Nanobody design against a Planctomycetota RelE/ParE family toxin

The target was a type II toxin-antitoxin system RelE/ParE family toxin from Planctomycetota.

Target sequence: MRFHVRTLSRADRDVHGILSYIAEHSKEGATAWARAYDNALARLEKSADSFPFAIENEYVDFEVREILFKTRRGLVYRALFTIRETTVYVLHVRGPGQNLLDENELRRPK

Starting nanobody, numbered sequentially along the chain: DVQLQASGGGSVQAGGSLRLSCVASQNVSSFILVGWYRQVPGSQRERVALIYKDKTKYAGSVEGRFTISRDNAKNSIYLQMNNLKPEDSAVYYCRAYNNGDYWGQGTQVTVSS

Backbone model:
């Protein structure tokens, strides 16, 4: 593993909200989604710097990358992250149809 | 899937103006970011102007001279370029982003001194 992954409090709240929403309709769906998210974090541990810059990188003043993930039959979600040295900071997790984050919402960690 | 058709380029003397147009095959209001980029052969494509979240951003070298706009009724994105300089010469590309990332084919702008 090349990176240590830290999920920040906003990303954790995003994940909790998504899981709660899915679980209202399907416990199996929520479990599958949690697994897909954990797999995405594991991919970041291996090779976070191989993932593309997020579109928000066109206007924020620090490097933001994205990883896309989904369950087999589910919609695509995106996790926004930045890399500092060997640490990956997961900043936000966004569902389908959610708007872009602007420079007031998407802040450099610390 | 989504087609972007760029036009309006051409040759102009320094100090002149051009208006670039980019017509989308889908409703322009469905895109959450639109923009204009430019490229000189041998260089990377650079950002010129963006519209995102009802905000605009310009490259420092064009601020005050270029204006990006969007017309939903005509499904079009525009770049008004005033007071053109030789260093503005490039191929200009429009871009539109939502769940996909789409680029126009480019239109050549040549500014002669």
């Amino acid at each position: 593993m090349r990176f240590h992954v830290r999920t920040l409090s906003r990303a954790d709240r995003d994940v909790h909200g998504i899981l709660s929403y899915i679980a209202e309709h399907s416990k199996e769906g929520a479990t599958a989604w949690a697994r897909a998210y954990d797999n995405a974090l594991a991919r970041l541990e291996k090779s976070a710097d191989s993932f593309p810059f997020a579109i928000e990188n066109e206007y924020v003043d620090f490097e933001v990358r994205e990883i896309l993930f989904k369950t087999r039959r589910g919609l695509v979600y995106r996790a926004l992250f930045t890399i500092r040295e060997t640490t990956v900071y997961v900043l936000h997790v966004r569902g389908p149809g959610q708007n872009l984050l602007d420079e007031n919402e998407l802040r450099r960690p610390k | 899937d989504v087609q972007l058709q760029a036009s309006g380029g051409g040759s102009v003397q320094a100090g002149g103006s051009l208006r670039l147009s980019c017509v989308a095959s889908q409703n322009v209001s469905s895109f959450i970011l639109v923009g204009w980029y430019r490229q000189v052969p041998g260089s990377q494509r650079e950002r010129v102007a963006l519209i995102y979240k009802d905000k605009t951003k310009y490259a420092g070298s064009v601020e005050g001279r270029f204006t990006i706009s969007r017309d939903n009724a005509k499904n079009s994105i525009y770049l008004q370029m005033n007071n053109l300089k030789p260093e503005d010469s490039a191929v200009y590309y429009c871009r539109a982003y939502n769940n996909g990332d789409y680029w126009g084919q480019g239109t050549q702008v040549t500014v002669s001194s």

None of these binders was made or tested, so every structure and binding effect described here is a prediction.

After the first round's mutations, Leu50Trp in CDR2 and Tyr97Asn in CDR3, the binder was predicted to hold the target far more loosely than the starting design did. Leu50 had rested against the target's Glu58 and Tyr97 against its Ile55, both in a helical stretch. The variant could not be placed reliably, so crowding by tryptophan and loss of the aromatic ring were both possible causes. The pair was dropped.

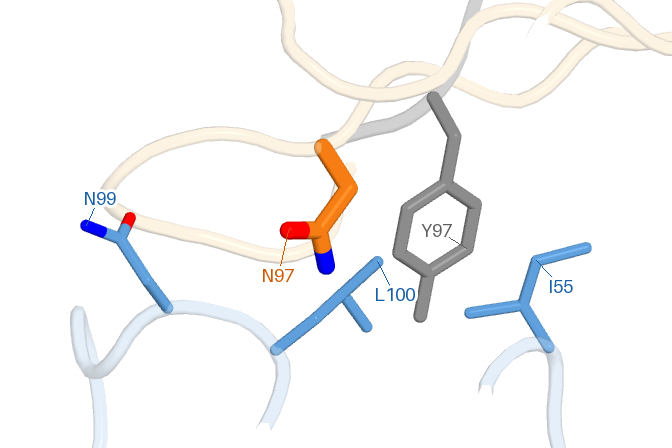
Tyr97Asn near the target's Ile55, Asn99 and Leu100, with the old side chain in gray, the new one in orange and target residues in blue. Dashes in these pictures mark polar contacts in a single prediction; the discussion ignores those that don't recur across predictions.

Grafting Tyr52Val onto CDR2 of the starting design loosened its predicted grip. Tyr52 had lain against the target's Tyr59 and hydrogen-bonded to its Glu103. Valine kept the first contact but could not make the second. The binder's Lys57 picked up a salt bridge to Glu103, while its Lys55 lost one to the target's Asp102. That exchange apparently did not make up for the tyrosine, which was retained.

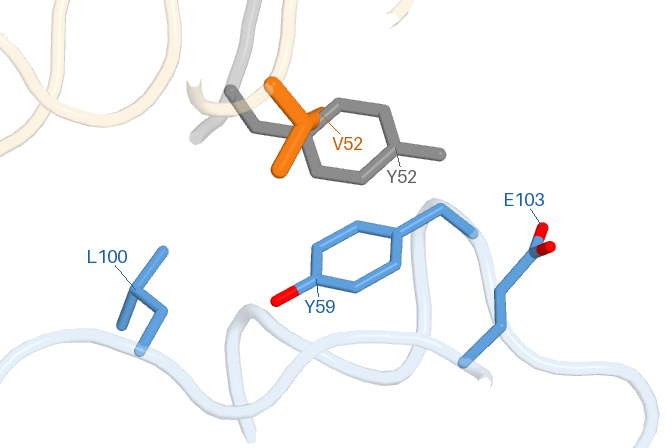
Tyr52Val with the target's Tyr59, Leu100 and Glu103.

The predicted effect of Arg95Val, in CDR3, was a large reduction in binding. Arg95 had formed a salt bridge with the target's Glu58, a carboxylate also hydrogen-bonded by the binder's framework residue Tyr37. No dependable model of the new complex emerged, but a short, neutral valine would be expected to leave that acid without its countercharge. Arginine stayed.

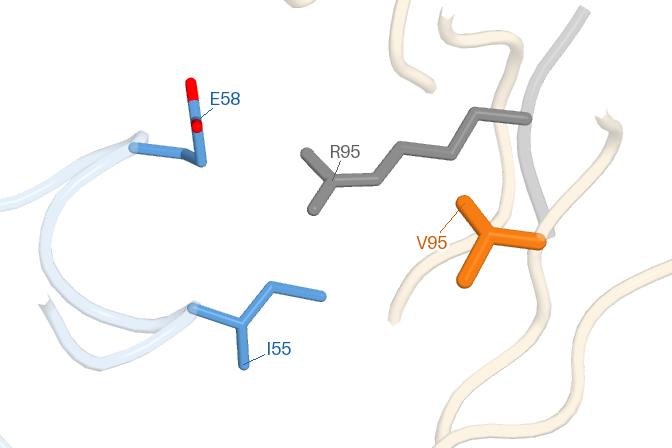
Arg95Val beside the target's Ile55 and Glu58.

In the fourth round, what Lys55Arg did to predicted binding was weaken it. This CDR2 lysine had paired with both Asp102 and Glu103 in a target loop, whereas arginine paired only with Glu103. The binder's Tyr52 switched its hydrogen bond from Glu103 to Asp102, and its Lys53 lost a hydrogen bond to the backbone of the target's Leu100. The bulkier charged group seemed to disturb its neighbors, and it was not kept.

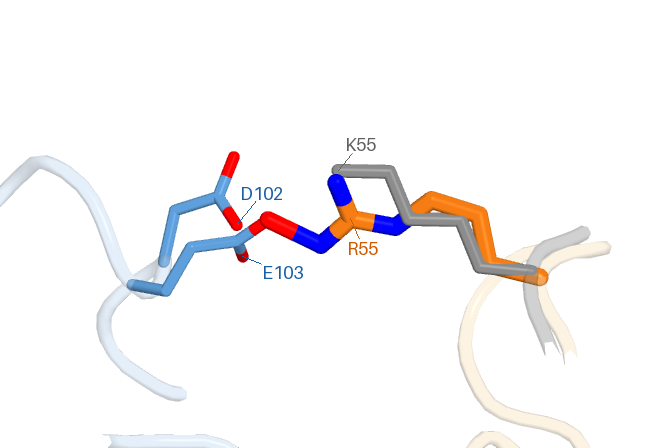
Lys55Arg with the target's Asp102 and Glu103, the old binder overlaid on the new pose.

Upon Tyr97Leu, the complex was predicted to form far less readily. The tyrosine's contact with the target's Ile55 might seem a job for any hydrophobic residue, yet the leucine variant had no trustworthy docked position. The ring's reach or flat shape probably mattered, and the starting design remained the best so far.

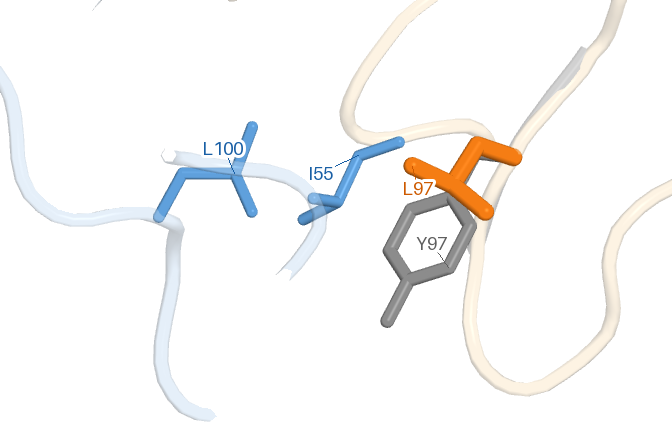
Tyr97Leu near the target's Ile55 and Leu100, the variant overlaid on the earlier design's pose.

Once Lys55Ser was made, the modelled interaction was undermined. Serine, short and uncharged, made no lasting contact where lysine had bridged to the target's Asp102 and Glu103. The binder's Tyr52 and Lys53 changed just as they had with arginine, suggesting that Lys55 helped organize the surrounding hydrogen bonds as well as supplying charge. Serine was set aside.

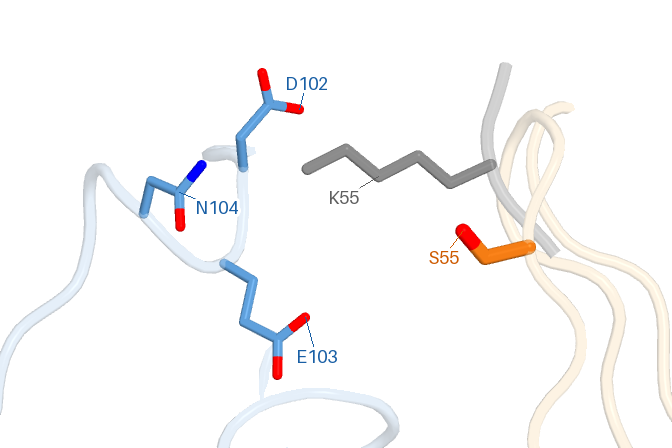
Lys55Ser with the target's Asp102, Glu103 and Asn104.

After Tyr97Thr, the binder was expected to hold on much more loosely than the best design so far. Its placement was too uncertain to read contacts from. Threonine has a hydroxyl but little of tyrosine's length or surface, so it plausibly could not cover the target's Ile55. The mutation was discarded.

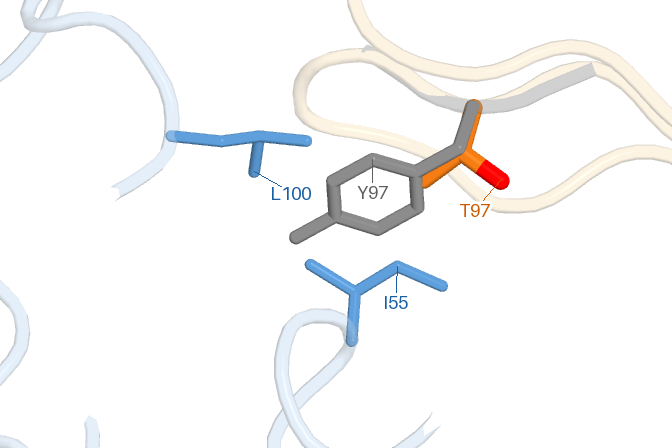
Tyr97Thr near the target's Ile55 and Leu100, the variant superposed on the earlier design's pose.

In round eight, grafting Lys53Pro and Tyr97Glu onto the best design so far greatly loosened its predicted grip. Lys53, in CDR2, had touched the target's Leu100 and Asp102, hydrogen-bonded to the Leu100 backbone and formed salt bridges with Asp102 and Glu105. Proline could have distorted CDR2, while glutamate put a charge where a ring had met the target's Ile55. With no reliable structure and both changes made together, neither could be singled out, and neither was kept.

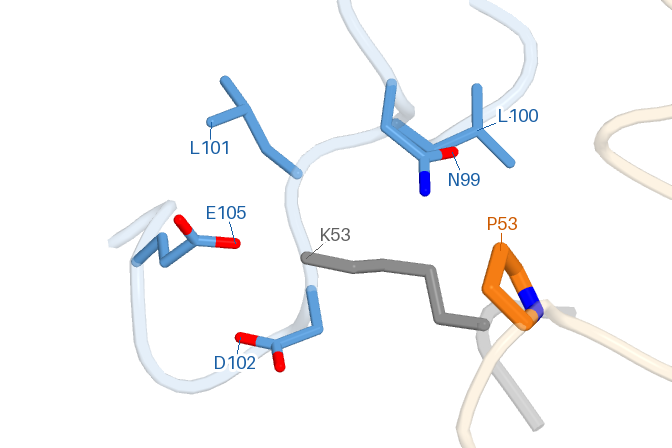
Lys53Pro with the target's Asn99, Leu100, Leu101, Asp102 and Glu105, the variant overlaid on the earlier design's pose.

The computed effect of Tyr52Phe, judged against the best design so far, was a reduction in binding. Phenylalanine still met the target's Tyr59 and also touched its Asp102, but had no hydroxyl to offer Glu103. As with valine, the binder's Lys57 paired with Glu103 and its Lys55 let go of Asp102; its Lys53 also lost polar contacts. Since keeping the ring was not enough, the hydroxyl appeared to matter, and tyrosine stayed.

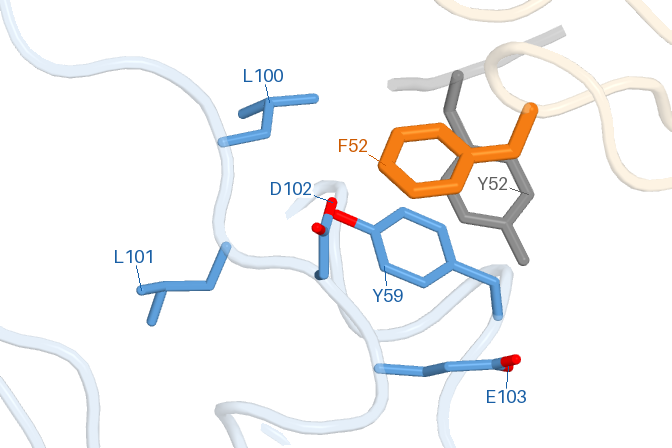
Tyr52Phe among the target's Tyr59, Leu100, Leu101, Asp102 and Glu103.

What Lys57Arg did to modelled binding was weaken it. This CDR2 lysine had lain along the target's Tyr59 and hydrogen-bonded to that residue's backbone. Arginine can do both in principle, and the variant's position was too doubtful to show why it fared worse. Lysine was retained.

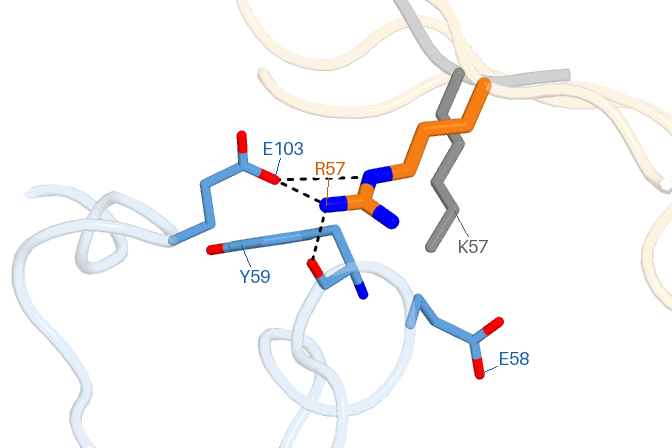
Lys57Arg with the target's Glu58, Tyr59 and Glu103.

Upon Leu33Asp and Tyr52Glu together, the complex was predicted to form much less readily. Leu33, in CDR1, had touched the target's Ile55, Tyr59 and Leu100, a hydrophobic patch joining the helical stretch to the loop. No credible arrangement was found for the variant. An aspartate on that patch and a glutamate near the target's Glu103 would both be expected to be unfavorable, and the pair was abandoned.

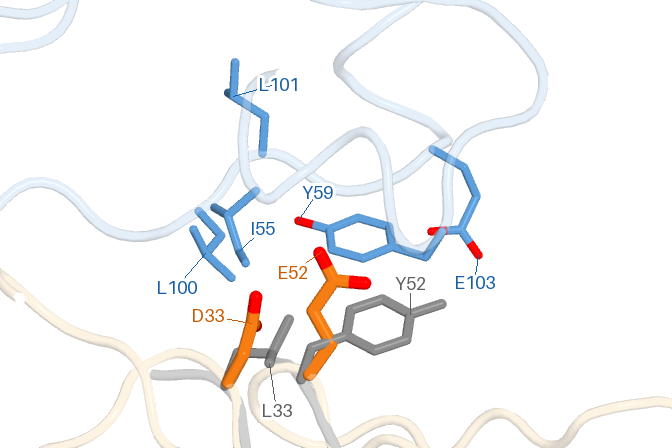
Tyr52Glu and Leu33Asp with the target's Ile55, Tyr59, Leu100, Leu101 and Glu103, the variant overlaid on the earlier design's pose.

Once Val28Ile and Tyr97Leu were made in round twelve, the predicted interaction was undermined. Val28, in CDR1, had made no steady contact with the target, while Tyr97 had covered the target's Ile55. The drop was smaller than with Tyr97Leu alone, but neither variant could be positioned with confidence, so this was thin evidence for a benefit from Ile28. Both mutations were dropped.

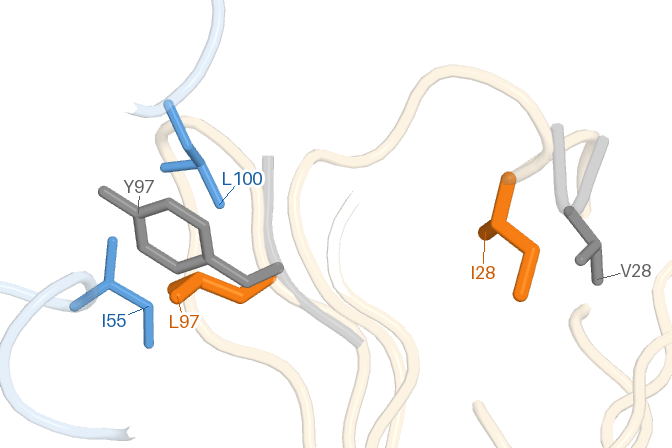
Tyr97Leu and Val28Ile, with the target's Ile55 and Leu100, the variant superposed on the earlier design's pose.

After Leu33Ile and Lys55Tyr, the binder was predicted to hold on far more loosely than the best design so far. Isoleucine branches closer to the backbone than leucine and might have fitted the target's Ile55, Tyr59 and Leu100 less well. Tyrosine removed the charge facing the target's Asp102 and Glu103. The uncertain model could not separate these effects, and the pair went no further.

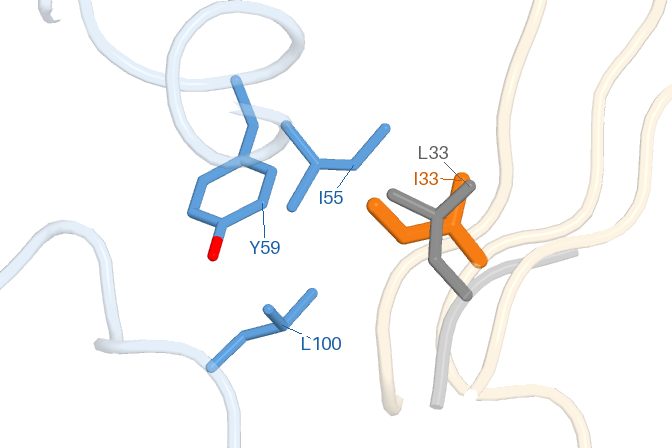
Leu33Ile against the target's Ile55, Tyr59 and Leu100.

Grafting Leu33Val and Lys55Arg onto the best design so far loosened its computed grip and left no dependable view of the interface. Valine would have less reach into the target's hydrophobic patch, but Lys55Arg had already lowered predicted binding by itself, so the cost of valine was unclear. Neither was adopted.

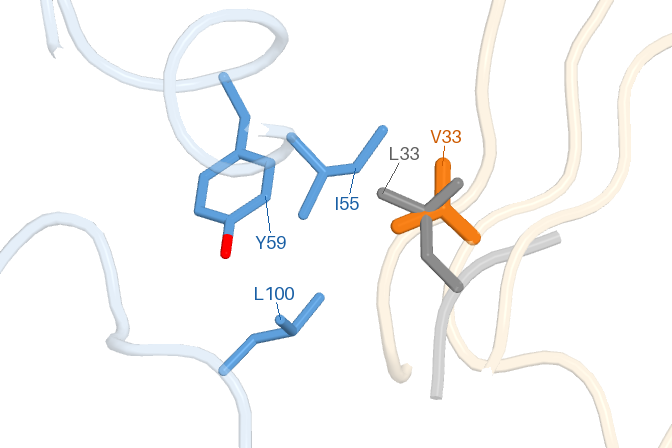
Leu33Val against the target's Ile55, Tyr59 and Leu100.

The predicted effect of Leu50Ile with Lys55Ala was a large reduction in binding. Isoleucine reshaped the side chain that had rested on the target's Glu58, and alanine could form no salt bridge to its Asp102 or Glu103. Lacking a reliable structure, the round could not apportion the loss, and the starting design again stood.

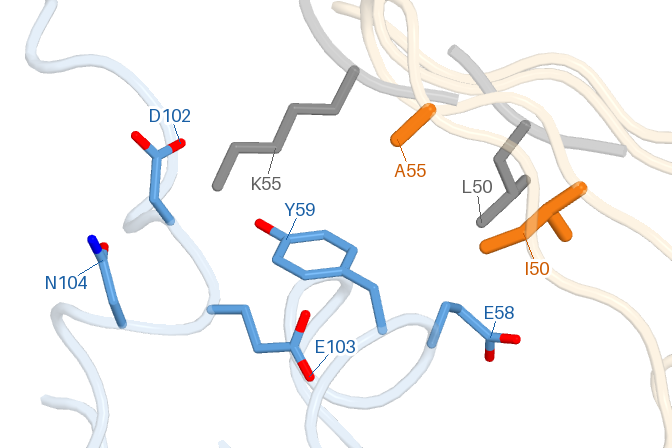
Leu50Ile and Lys55Ala with the target's Glu58, Tyr59, Asp102, Glu103 and Asn104.

In round sixteen, what Ile32Ala did to predicted binding was strengthen it. This CDR1 residue touched the target's Leu100 both as isoleucine and as alanine, while the binder's Leu33 lost its own contact with Leu100. The contacts did not explain the gain, although a bulky branched side chain may have been a poor fit beside the target loop. The Ala32 variant became the best design so far.

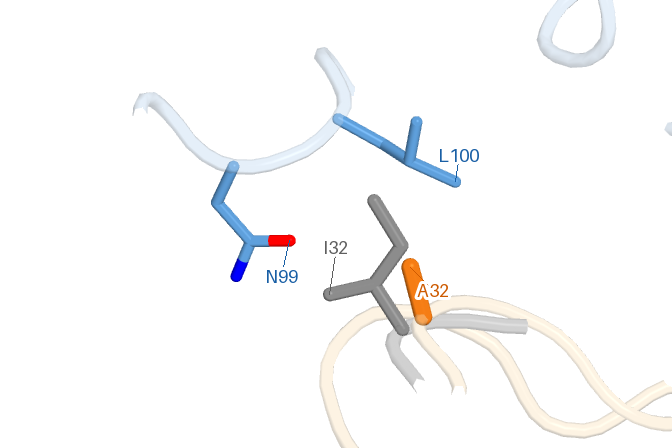
Ile32Ala beside the target's Asn99 and Leu100.

Upon Lys55Asn and Arg95Tyr, the complex was predicted to form far less readily than with the Ala32 design. In that design Lys55 had paired with the target's Asp102, which asparagine only grazed. Tyr95 leaned on the target's Ile55, giving up arginine's salt bridge to Glu58. The binder's Leu33 regained the target's Leu100 and its Lys53 paired with Asp102, but these gains apparently could not offset the lost charges. Both mutations were discarded.

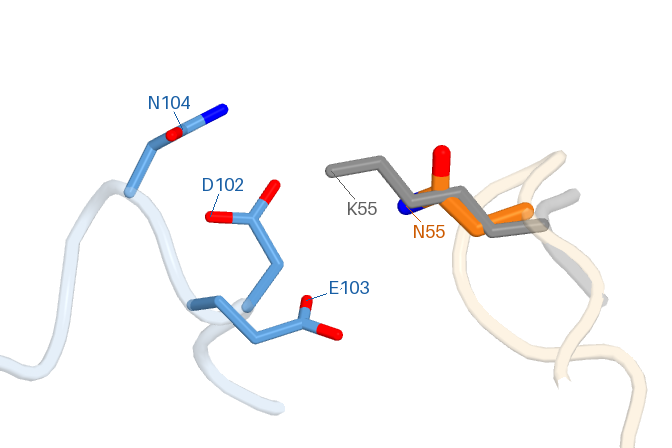
Lys55Asn with the target's Asp102, Glu103 and Asn104.

Once Lys55Leu was made in the Ala32 design, the modelled interaction was severely undermined. The variant could not be docked convincingly, but leucine would replace the salt bridge to the target's Asp102 with a nonpolar group facing an acidic loop. That was a likely mismatch, and lysine stayed.

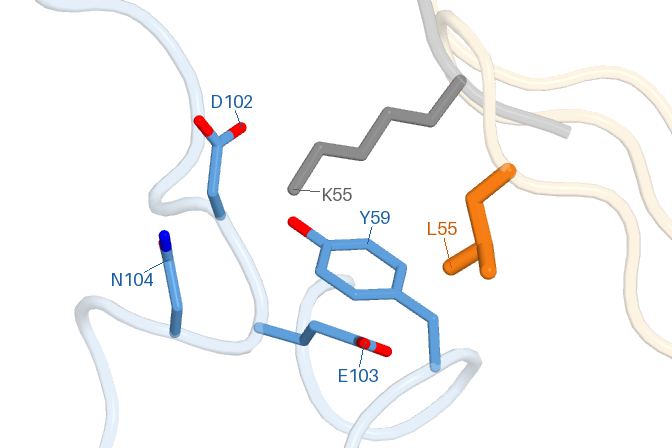
Lys55Leu with the target's Tyr59, Asp102, Glu103 and Asn104.

After Ala32Lys and Lys53Ile, the binder was predicted to hold the target more tightly than the best design so far. Lys32 kept alanine's contact with the target's Leu100 and added a hydrogen bond to the backbone of its Gln98. Ile53 still lay against the target's Leu100 and Asp102, but gave up lysine's hydrogen bond to the Leu100 backbone and its salt bridge to Glu105. The gain might have come from the new backbone bond, from a better nonpolar fit at position 53, or from both. The two were carried forward together.

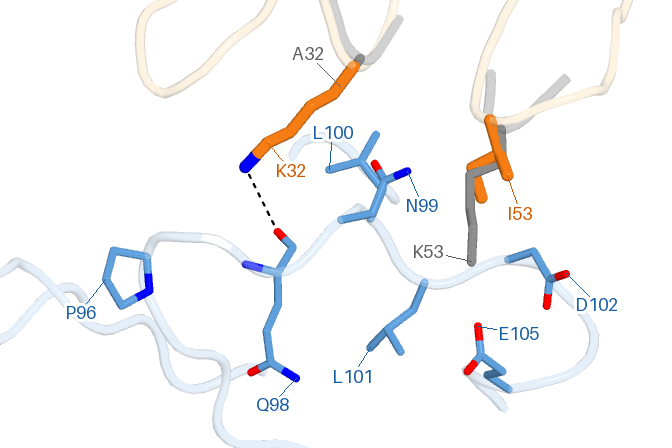
Lys53Ile and Ala32Lys with the target's Pro96, Gln98, Asn99, Leu100, Leu101, Asp102 and Glu105.

That variant was the best design overall, differing from the start by Ile32Lys and Lys53Ile. Its predicted binding was far better than the starting design's, with moderate confidence in the modelled interface.

Final sequence: DVQLQASGGGSVQAGGSLRLSCVASQNVSSFKLVGWYRQVPGSQRERVALIYIDKTKYAGSVEGRFTISRDNAKNSIYLQMNNLKPEDSAVYYCRAYNNGDYWGQGTQVTVSS

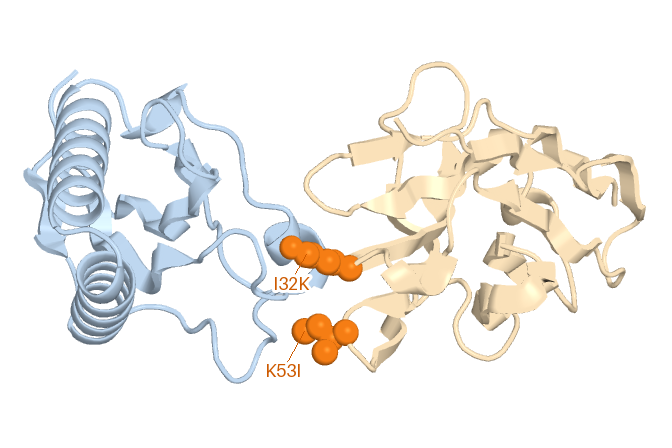
The whole final complex, with the target in pale blue, the binder in pale orange and the side chains that differ from the start as orange spheres.

The predictions favored a binder that covered the target's hydrophobic Ile55, Tyr59 and Leu100 while meeting the acids on either side with matching polar groups. On the helical side, the target's Glu58 was held by the binder's Arg95, Arg47 and Tyr37, with Leu50 alongside, and the target's Tyr59 was met by the binder's Lys57. The hydrophobic patch was served by the binder's Leu33 and the aromatic ring of Tyr97. At the acidic loop, the models preferred the binder's Lys55 for the target's Asp102 and Glu103, and its Tyr52, hydroxyl included, for Glu103. The preference for the binder's Leu33 and Leu50 was less certain because they were changed only in combinations, and its Tyr37 and Arg47 were never varied.

The room for improvement lay around the target's Leu100, where the predictions favored alanine over isoleucine at binder position 32, and favored still more a lysine there, reaching the target's backbone, together with isoleucine at 53. They argued against removing the binder's positive charge at 55 or 95, replacing its tyrosines at 52 and 97, or adding acids to the binding face. Even the conservative swap of lysine for arginine, at 55 or 57, was predicted to cost binding.